Researcher: The target is the ribosomal RNA large subunit methyltransferase H from bacteria, an enzyme that methylates the ribosome's large-subunit RNA. The sequence we have may be one domain of it.
Target sequence: MPHFPLKIRLIAVGKLRESHWVAAANDYAQRLQHYLDLEIVEIKDRVGKGKADAEAVAAEGNDIRQVLRPEARAIVLNIEGKPLSSTEFADWLQHCFVGGQRALDFVLGGPLGLSAELIKRADVRLSLSTMTLPHELARIVLLEQLYRGCTILRGEKYHK
The binder is a minibinder of 64 residues.
Starting binder sequence: ERERERERDILEARKYARRFFKSAKSSSSSRRLKLQIHYPDGVRVRFEKISDNYIKYKVEYDDR

Predicted structure:
Amino acid sequence: MPHFPLKIRLIAVGKLRESHWVAAANDYAQRLQHYLDLEIVEIKDRVGKGKADAEAVAAEGNDIRQVLRPEARAIVLNIEGKPLSSTEFADWLQHCFVGGQRALDFVLGGPLGLSAELIKRADVRLSLSTMTLPHELARIVLLEQLYRGCTILRGEKYHK
Amino acid sequence: ERERERERDILEARKYARRFFKSAKSSSSSRRLKLQIHYPDGVRVRFEKISDNYIKYKVEYDDR
Repeated sequence: MPHFPLKIRLIAVGKLRESHWVAAANDYAQRLQHYLDLEIVEIKDRVGKGKADAEAVAAEGNDIRQVLRPEARAIVLNIEGKPLSSTEFADWLQHCFVGGQRALDFVLGGPLGLSAELIKRADVRLSLSTMTLPHELARIVLLEQLYRGCTILRGEKYHK
Repeated sequence: ERERERERDILEARKYARRFFKSAKSSSSSRRLKLQIHYPDGVRVRFEKISDNYIKYKVEYDDR
């Protein structure tokens, strides 16, 4: 089955602590690998390690910048970003690679979110929900919506 | 001392990767899923599942 010409790097702060989050992430990541190249990059959580919260979040932001690809469009997920429906997200993905943008870096923060500097510098700011999501669940939601987007673009019956 | 800490980090990363890939089905398309753990000192440990019994890993230093 032909892949979309997309190389996605999902950059997320913190490891998945619960076995049910690990299983869910793996399930959707396995589904996604049939459509595109996916790399998950985990950044070590720096909160509660003897630093003030703002310093920890800034350090995480610096770590994230080290793994952003220069050729990639950087997409941060935060509650104040632009909300998209599933069909709008699928259309947006298609516009990216049809327009020649083959590399996408999706960025998810840890428990205290992303630094303001990182949010400001991103190419795109999207919102997964106007409701607050725990950061581990947000990762699962992003993986699921990426999979759903791929099924929409292929005309598959997963999205109804 | 840094080397001992890095060895512990790499061991922990390998343990986590085994958990991450444990439920994954073996297939030729499995090679398109990769996991990387990035450490503050610029060490990166990259994982790729090759088969049910083999997870390939590589340790890289960030030369930014």
Where on the target does it sit?

Modeller: On a helix and a neighbouring strand. The target's helix offers Val22, Ala25, Asn26, Ala29, Gln30 and Gln33. Its strand runs from Asp37 to Lys44, mixing greasy Leu38, Ile40 and Ile43 with charged Glu39, Glu42 and Lys44. Lys15 lies in a nearby loop. The binder lays its first helix, the loop after it and its first strand over this surface. Every structure here is a model and every effect on binding an estimate from it; none has been tested in the laboratory. Each candidate is compared with the parent sequence, meaning the best design so far.

Researcher: What does Lys25Pro, in the loop after the binder's first helix, do to affinity for the target?

Modeller: It raises it, by prediction, so proline is carried forward. The contacts don't explain why: either residue only grazes target Gln30, and the binder's Glu12 loses its salt bridge with target Lys15. Proline is rigid, so it may steady the loop.

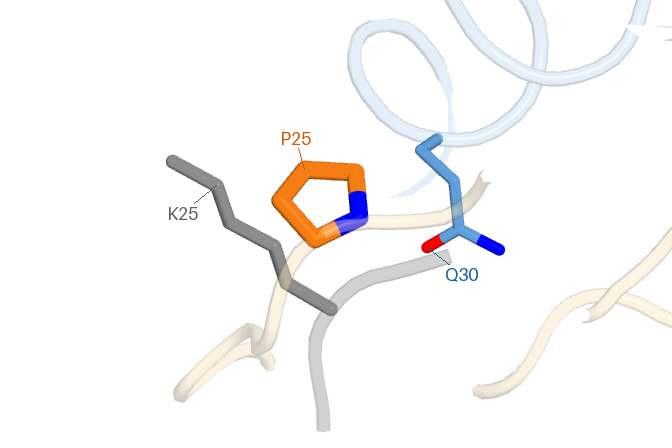
Lys25Pro near target Gln30, with the old side chain in gray, the new one in orange and the target in blue. These views use one predicted model apiece and draw its polar contacts as dashes; only those that persist from model to model count as bonds in the text.

Researcher: The next candidate joins three substitutions on the binder's first strand: Leu33Val, Gln36Arg and His38Val. Should it bind worse than the parent sequence?

Modeller: No, it is predicted to bind better, and all three are kept. Arg36 gains a salt bridge with target Glu39, while its backbone stays paired with the target strand. Val33 still packs on Ala29. Val38 gives up histidine's hydrogen bond to Gln66 but still packs on Ile43. Opposite charges at position 36 probably help, though the three shares can't be separated.

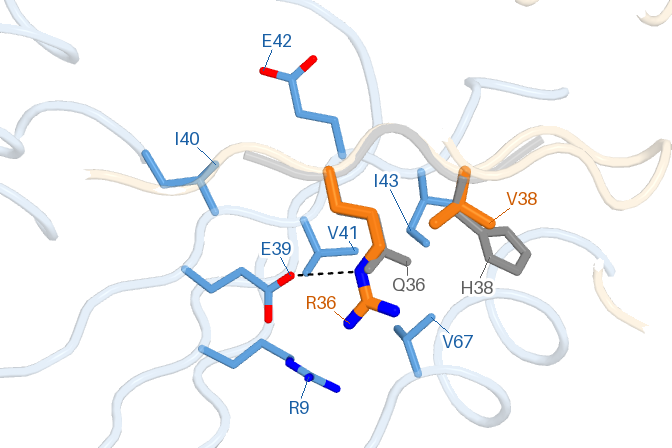
Gln36Arg and His38Val beside target Arg9, Glu39, Val41 and Ile43.

Researcher: Is the combination of Glu12Asp on the first helix, Asp62Ala on the third strand and Arg64Met near the end of the chain bad news for binding?

Modeller: Neither good nor bad in the predictions, so the parent sequence stands. Asp12 keeps the salt bridge with target Lys15 but loses the one with Lys44, perhaps because its side chain is shorter. Met64 gives up a salt bridge with target Asp63, and residue 62 only brushes Gln66 either way.

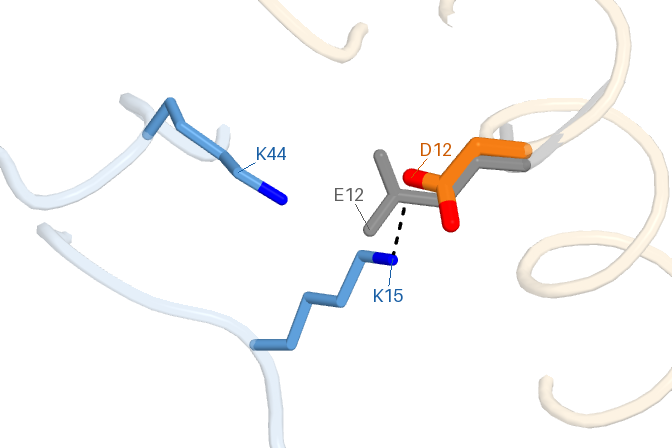
Glu12Asp facing target Lys15 and Lys44.

Researcher: What does Leu35Phe, in the middle of the binder's first strand, do to affinity?

Modeller: It reduces it, according to the model, and leucine stays. Both side chains pack on target Ile40 and Glu42, so the contact list doesn't account for the drop. Phenylalanine is bulkier, and may fit less comfortably here.

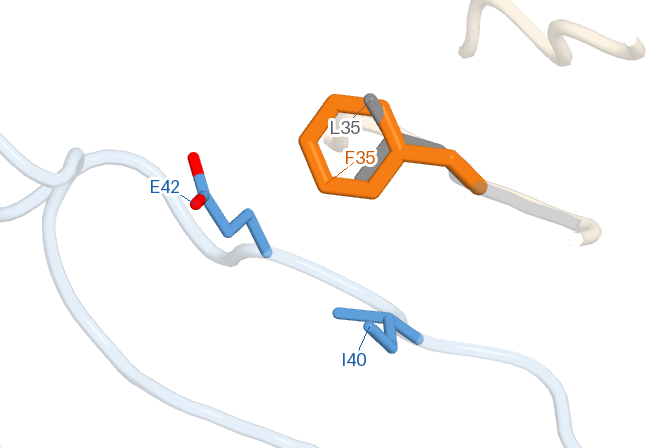
Leu35Phe against target Ile40 and Glu42.

Researcher: Arg31Asn sits on the short second helix. Should that candidate bind worse than the parent sequence?

Modeller: No, about the same is expected, and arginine stays. That is surprising on paper: Arg31 has a hydrogen bond to target His3 and a salt bridge with Asp37, while Asn31 merely packs on Gln33. The contacts don't explain the tie.

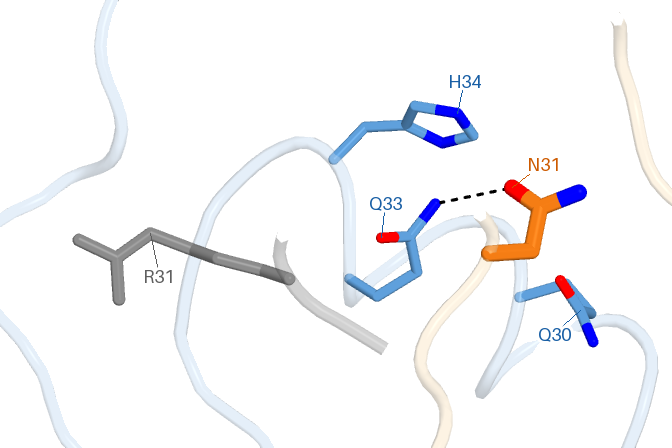
Arg31Asn near target Gln30, Gln33 and His34, with the old binder laid onto the new pose.

Researcher: Is Ala24Phe, in the loop next to Pro25, bad news for binding?

Modeller: No, good news: the prediction improves, and Phe24 joins the parent sequence. Alanine only grazes the target's helix, whereas phenylalanine packs on Asn26, Ala29 and Gln30. Pro25 now packs on Gln30 too, and the backbone of Lys22 hydrogen-bonds to Asn26. The likely reason is size, since a large aromatic ring covers surface that alanine can't reach.

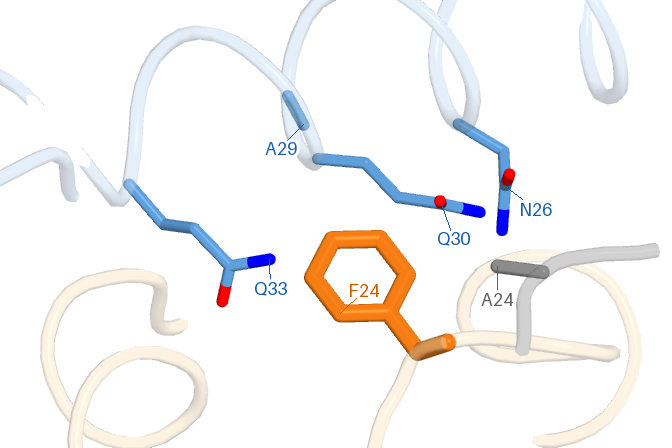
Ala24Phe over target Asn26, Ala29, Gln30 and Gln33.

Researcher: What does the set Glu12Asp, Val38Glu and Tyr39Glu do to affinity?

Modeller: It reduces it by a large margin in the predictions, and none is kept. The binder's Glu39 does form a salt bridge with target Lys44, replacing tyrosine's packing there. But Glu38 loses one of valine's backbone pairings, the one with Lys44, and puts a charge against greasy Ile43 and Val67, which may be costly. Asp12 now only grazes Lys15. The blame can't be divided.

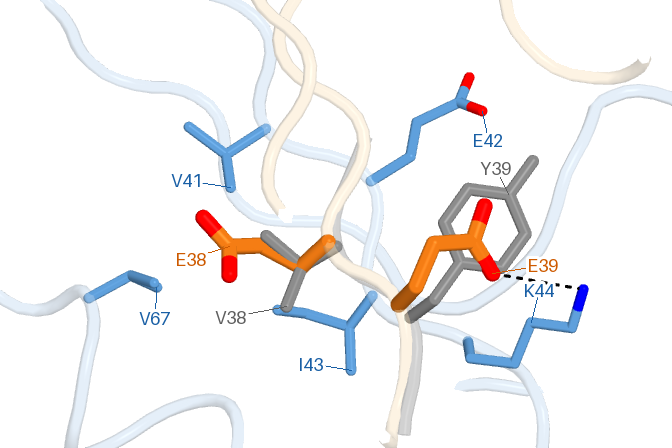
Val38Glu and Tyr39Glu beside target Ile43, Lys44 and Val67.

Researcher: Should a candidate with Ser30His on the second helix, Tyr39Lys on the first strand and Arg44Asn on the second strand bind worse than the parent sequence?

Modeller: Yes, far worse by prediction, so the parent sequence is unchanged. Lys39 sits close to target Lys44, where like charges probably repel, and tyrosine's packing is gone. Asn44 loses arginine's hydrogen bond to Gln66. His30 keeps the backbone hydrogen bond to Gln33. Which substitution matters most is unresolved.

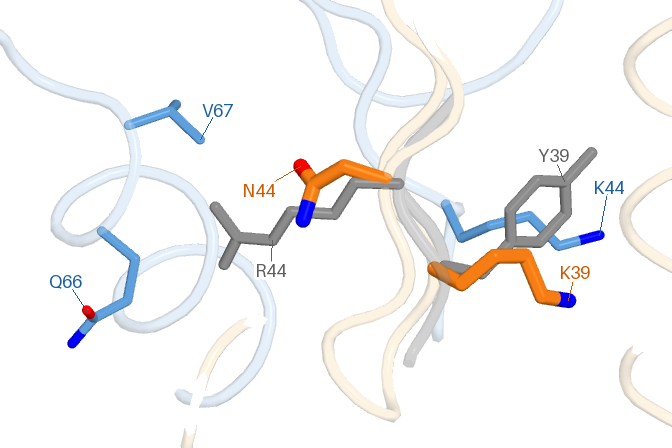
Tyr39Lys and Arg44Asn near target Lys44, Gln66 and Val67.

Researcher: Are Phe24Pro, Arg36Glu and Tyr61Arg, taken together, bad news for binding?

Modeller: Yes, very bad news in the model, and all three are dropped. Pro24 has no steady contact where phenylalanine covered the target's helix. Glu36 keeps its backbone pairing but swaps a salt bridge with target Glu39 for a probable repulsion. Residue 61 touches nothing on the target before or after. The first two losses can't be weighed separately.

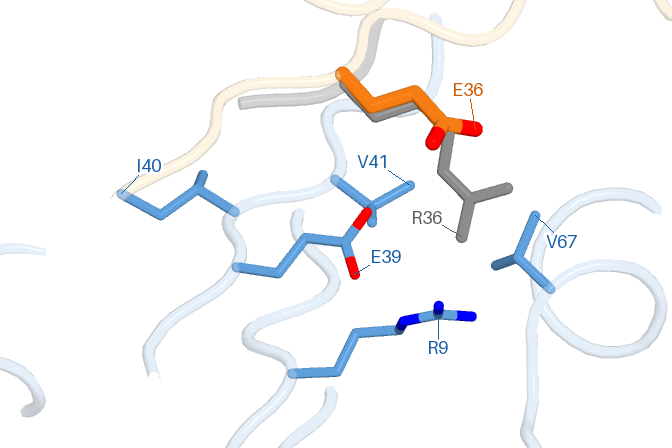
Arg36Glu facing target Arg9, Glu39 and Val41.

Researcher: What does combining Phe21Leu on the first helix with Lys34Leu and Val38Tyr on the first strand do to affinity?

Modeller: It reduces it sharply, by prediction, and the parent sequence holds. The model gives no pose worth trusting, so the new contacts can't be read. In the parent sequence, Phe21 just grazes target Asn26, Lys34 packs on Glu39 and Val38 packs on Ile43. The contacts can't say which change does the damage.

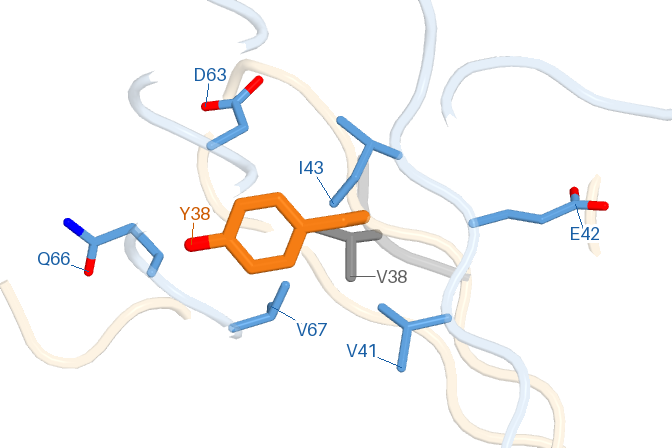
Val38Tyr near target Glu42, Ile43, Gln66 and Val67.

Researcher: Should Glu12Ser, Phe21Leu and Arg36Glu together bind worse than the parent sequence?

Modeller: Yes, much worse is expected, and none is adopted. Again the predicted pose is too uncertain to interpret. Two salt bridges of the parent sequence are at stake, Glu12 with target Lys15 and Arg36 with target Glu39. Serine can't form the first, and glutamate has the wrong charge for the second. That may contribute, but Phe21Leu is present as well.

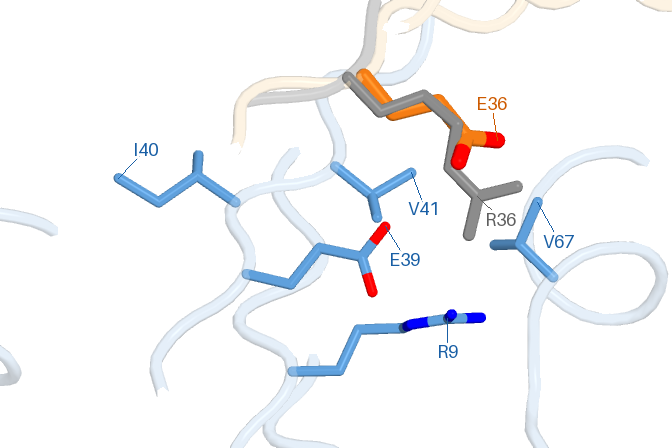
Arg36Glu beside target Arg9, Glu39 and Val41.

Researcher: Is Ser28Arg, on the second helix, bad news for binding?

Modeller: Neither good nor bad, the predictions say, and serine stays. Neither side chain has a steady contact with the target, which probably explains the indifference.

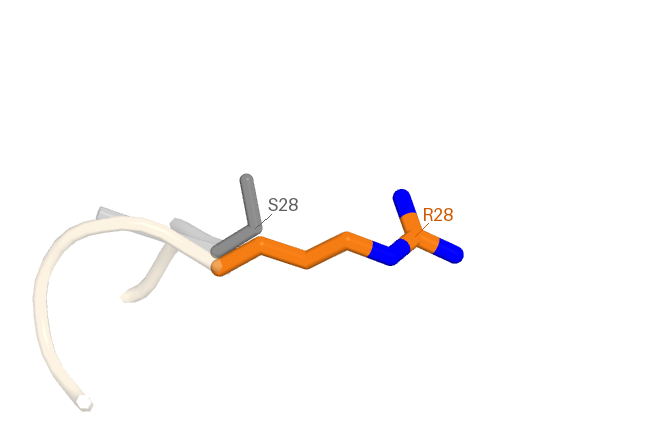
Ser28Arg, with no target residue close enough to be drawn.

Researcher: What does the trio Glu12Ile, Phe24Leu and Arg44Lys do to affinity?

Modeller: It reduces it greatly in the model, and the parent sequence stays. Ile12 can't make the salt bridge with target Lys15. Leu24 still packs on Asn26 and Gln30 but no longer on Ala29, perhaps because it is smaller than phenylalanine. Lys44 only skims Gln66, without arginine's hydrogen bond. The three effects remain tangled.

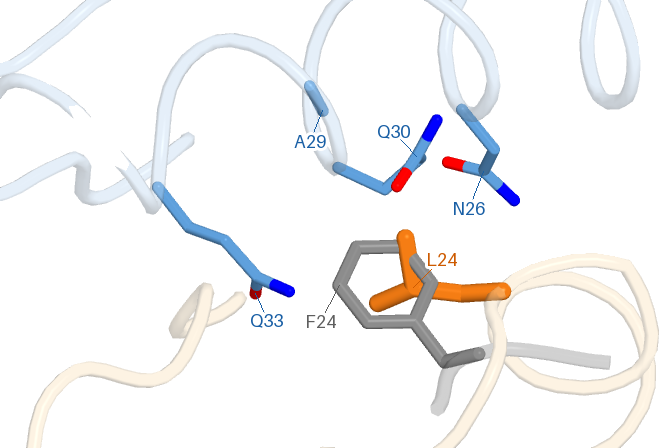
Phe24Leu over target Asn26, Ala29, Gln30 and Gln33.

Researcher: Here Phe21Leu comes by itself. Should it bind worse than the parent sequence?

Modeller: Yes, far worse by prediction, so phenylalanine remains. This isolates a substitution found in two earlier losing groups, and it is enough to do great harm alone. Yet both side chains only graze target Asn26, and nearby hydrogen bonds are both gained and lost. The contacts don't explain it; the aromatic ring may matter more inside the binder than against the target.

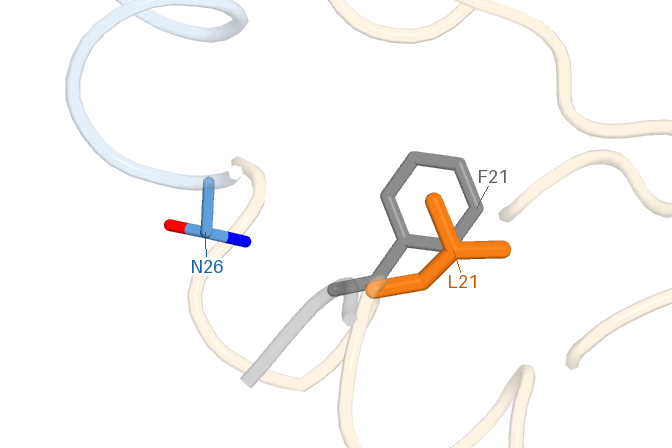
Phe21Leu near target Asn26.

Researcher: Is the group Phe24Tyr, Val33Gln and Leu35Ala bad news for binding?

Modeller: Yes, very bad news as predicted, and all three are set aside. No dependable pose emerges, so there are no new contacts to compare. In the parent sequence these side chains pack on Ala29, Leu38 and Ile40, among others. Adding polarity and trimming bulk there may weaken the greasy contact, but no single change can be blamed.

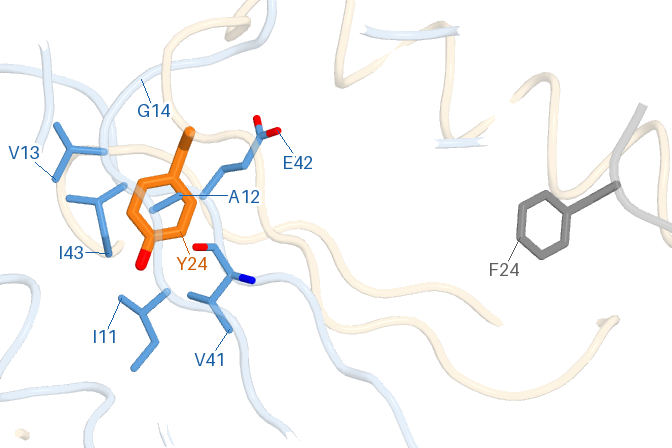
Phe24Tyr near target Val13, Val41 and Ile43, with the variant laid onto the earlier design's pose.

Researcher: What does Lys34Asn, on the first strand, do to affinity?

Modeller: It reduces it, by prediction, and lysine is retained. Asn34 keeps the backbone pairing with target Leu38 and Ile40 and still packs on Glu39. What it lacks is lysine's positive charge, which may suit that glutamate.

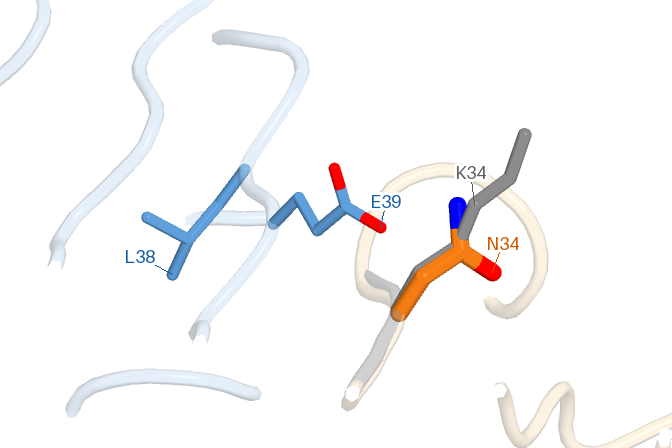
Lys34Asn beside target Leu38 and Glu39.

Researcher: Should Leu35Glu bind worse than the parent sequence?

Modeller: Yes, far worse in the predictions, so leucine stays. The pose can't be relied on, but Leu35 packs on target Ile40 in the parent sequence, and a charged side chain is probably a poor partner for that greasy residue.

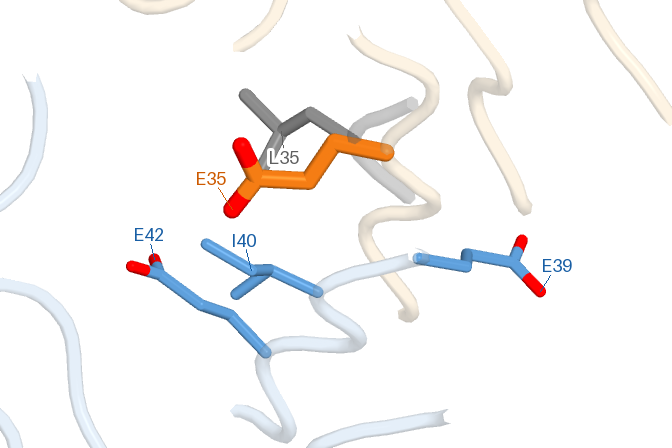
Leu35Glu near target Glu39, Ile40 and Glu42, with the variant laid onto the earlier design's pose.

Researcher: Is Phe24His bad news for binding?

Modeller: Yes, seriously bad news by prediction, and phenylalanine stays. His24 only brushes target Gln30, losing the packing on Asn26 and Ala29. Histidine's ring is smaller and more polar, which probably suits this patch less. The salt bridge between Glu12 and target Lys15 disappears as well.

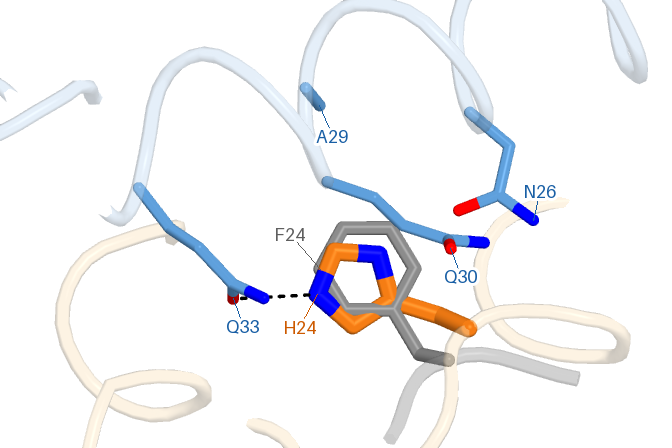
Phe24His over target Asn26, Ala29, Gln30 and Gln33.

Researcher: Which design stands as the overall best?

Modeller: The parent sequence carrying Ala24Phe, Lys25Pro, Leu33Val, Gln36Arg and His38Val. It is predicted to bind far better than the starting design.
Final binder sequence: ERERERERDILEARKYARRFFKSFPSSSSSRRVKLRIVYPDGVRVRFEKISDNYIKYKVEYDDR

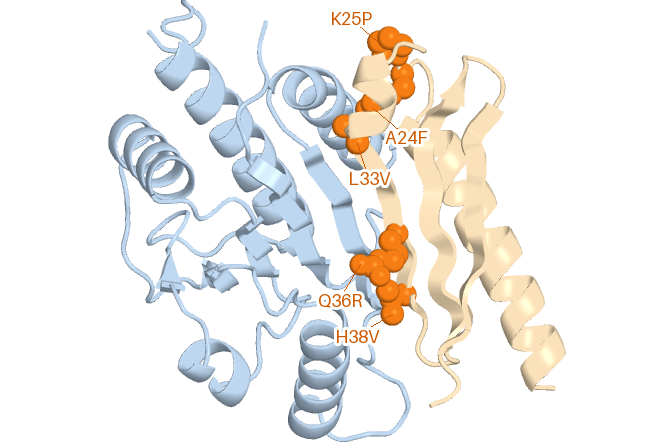
The whole final complex, with the target in pale blue, the binder in pale orange and the changed side chains as orange spheres.

Researcher: So what does this target want from a binder?

Modeller: The predictions favor a large, greasy aromatic at binder position 24, over the target's Asn26, Ala29 and Gln30. Phenylalanine beats alanine and histidine in single swaps, while proline, leucine and tyrosine appear only in losing groups. Position 21 also needs its phenylalanine, for reasons the contacts don't show.

On the first strand, position 35 favors leucine against target Ile40: phenylalanine is worse and glutamate far worse. Valine at 33 and 38 fits the greasy neighbours, though both arrived in a group. Facing target Glu39, lysine at 34 beats asparagine, and arginine at 36 looks suitable, with glutamate there appearing only in losing groups. Tyrosine at 39 packs on target Lys44; its charged replacements also failed only in company.

Proline at 25 is favored. An acid at 12 can pair with target Lys15, though its own worth is never isolated. Positions 28 and 31 tolerate the changes seen here. Above all, avoid placing charge against the greasy strand residues, or like charge beside Glu39 and Lys44. Those last cautions are partly inference, since several of the failures came in combinations.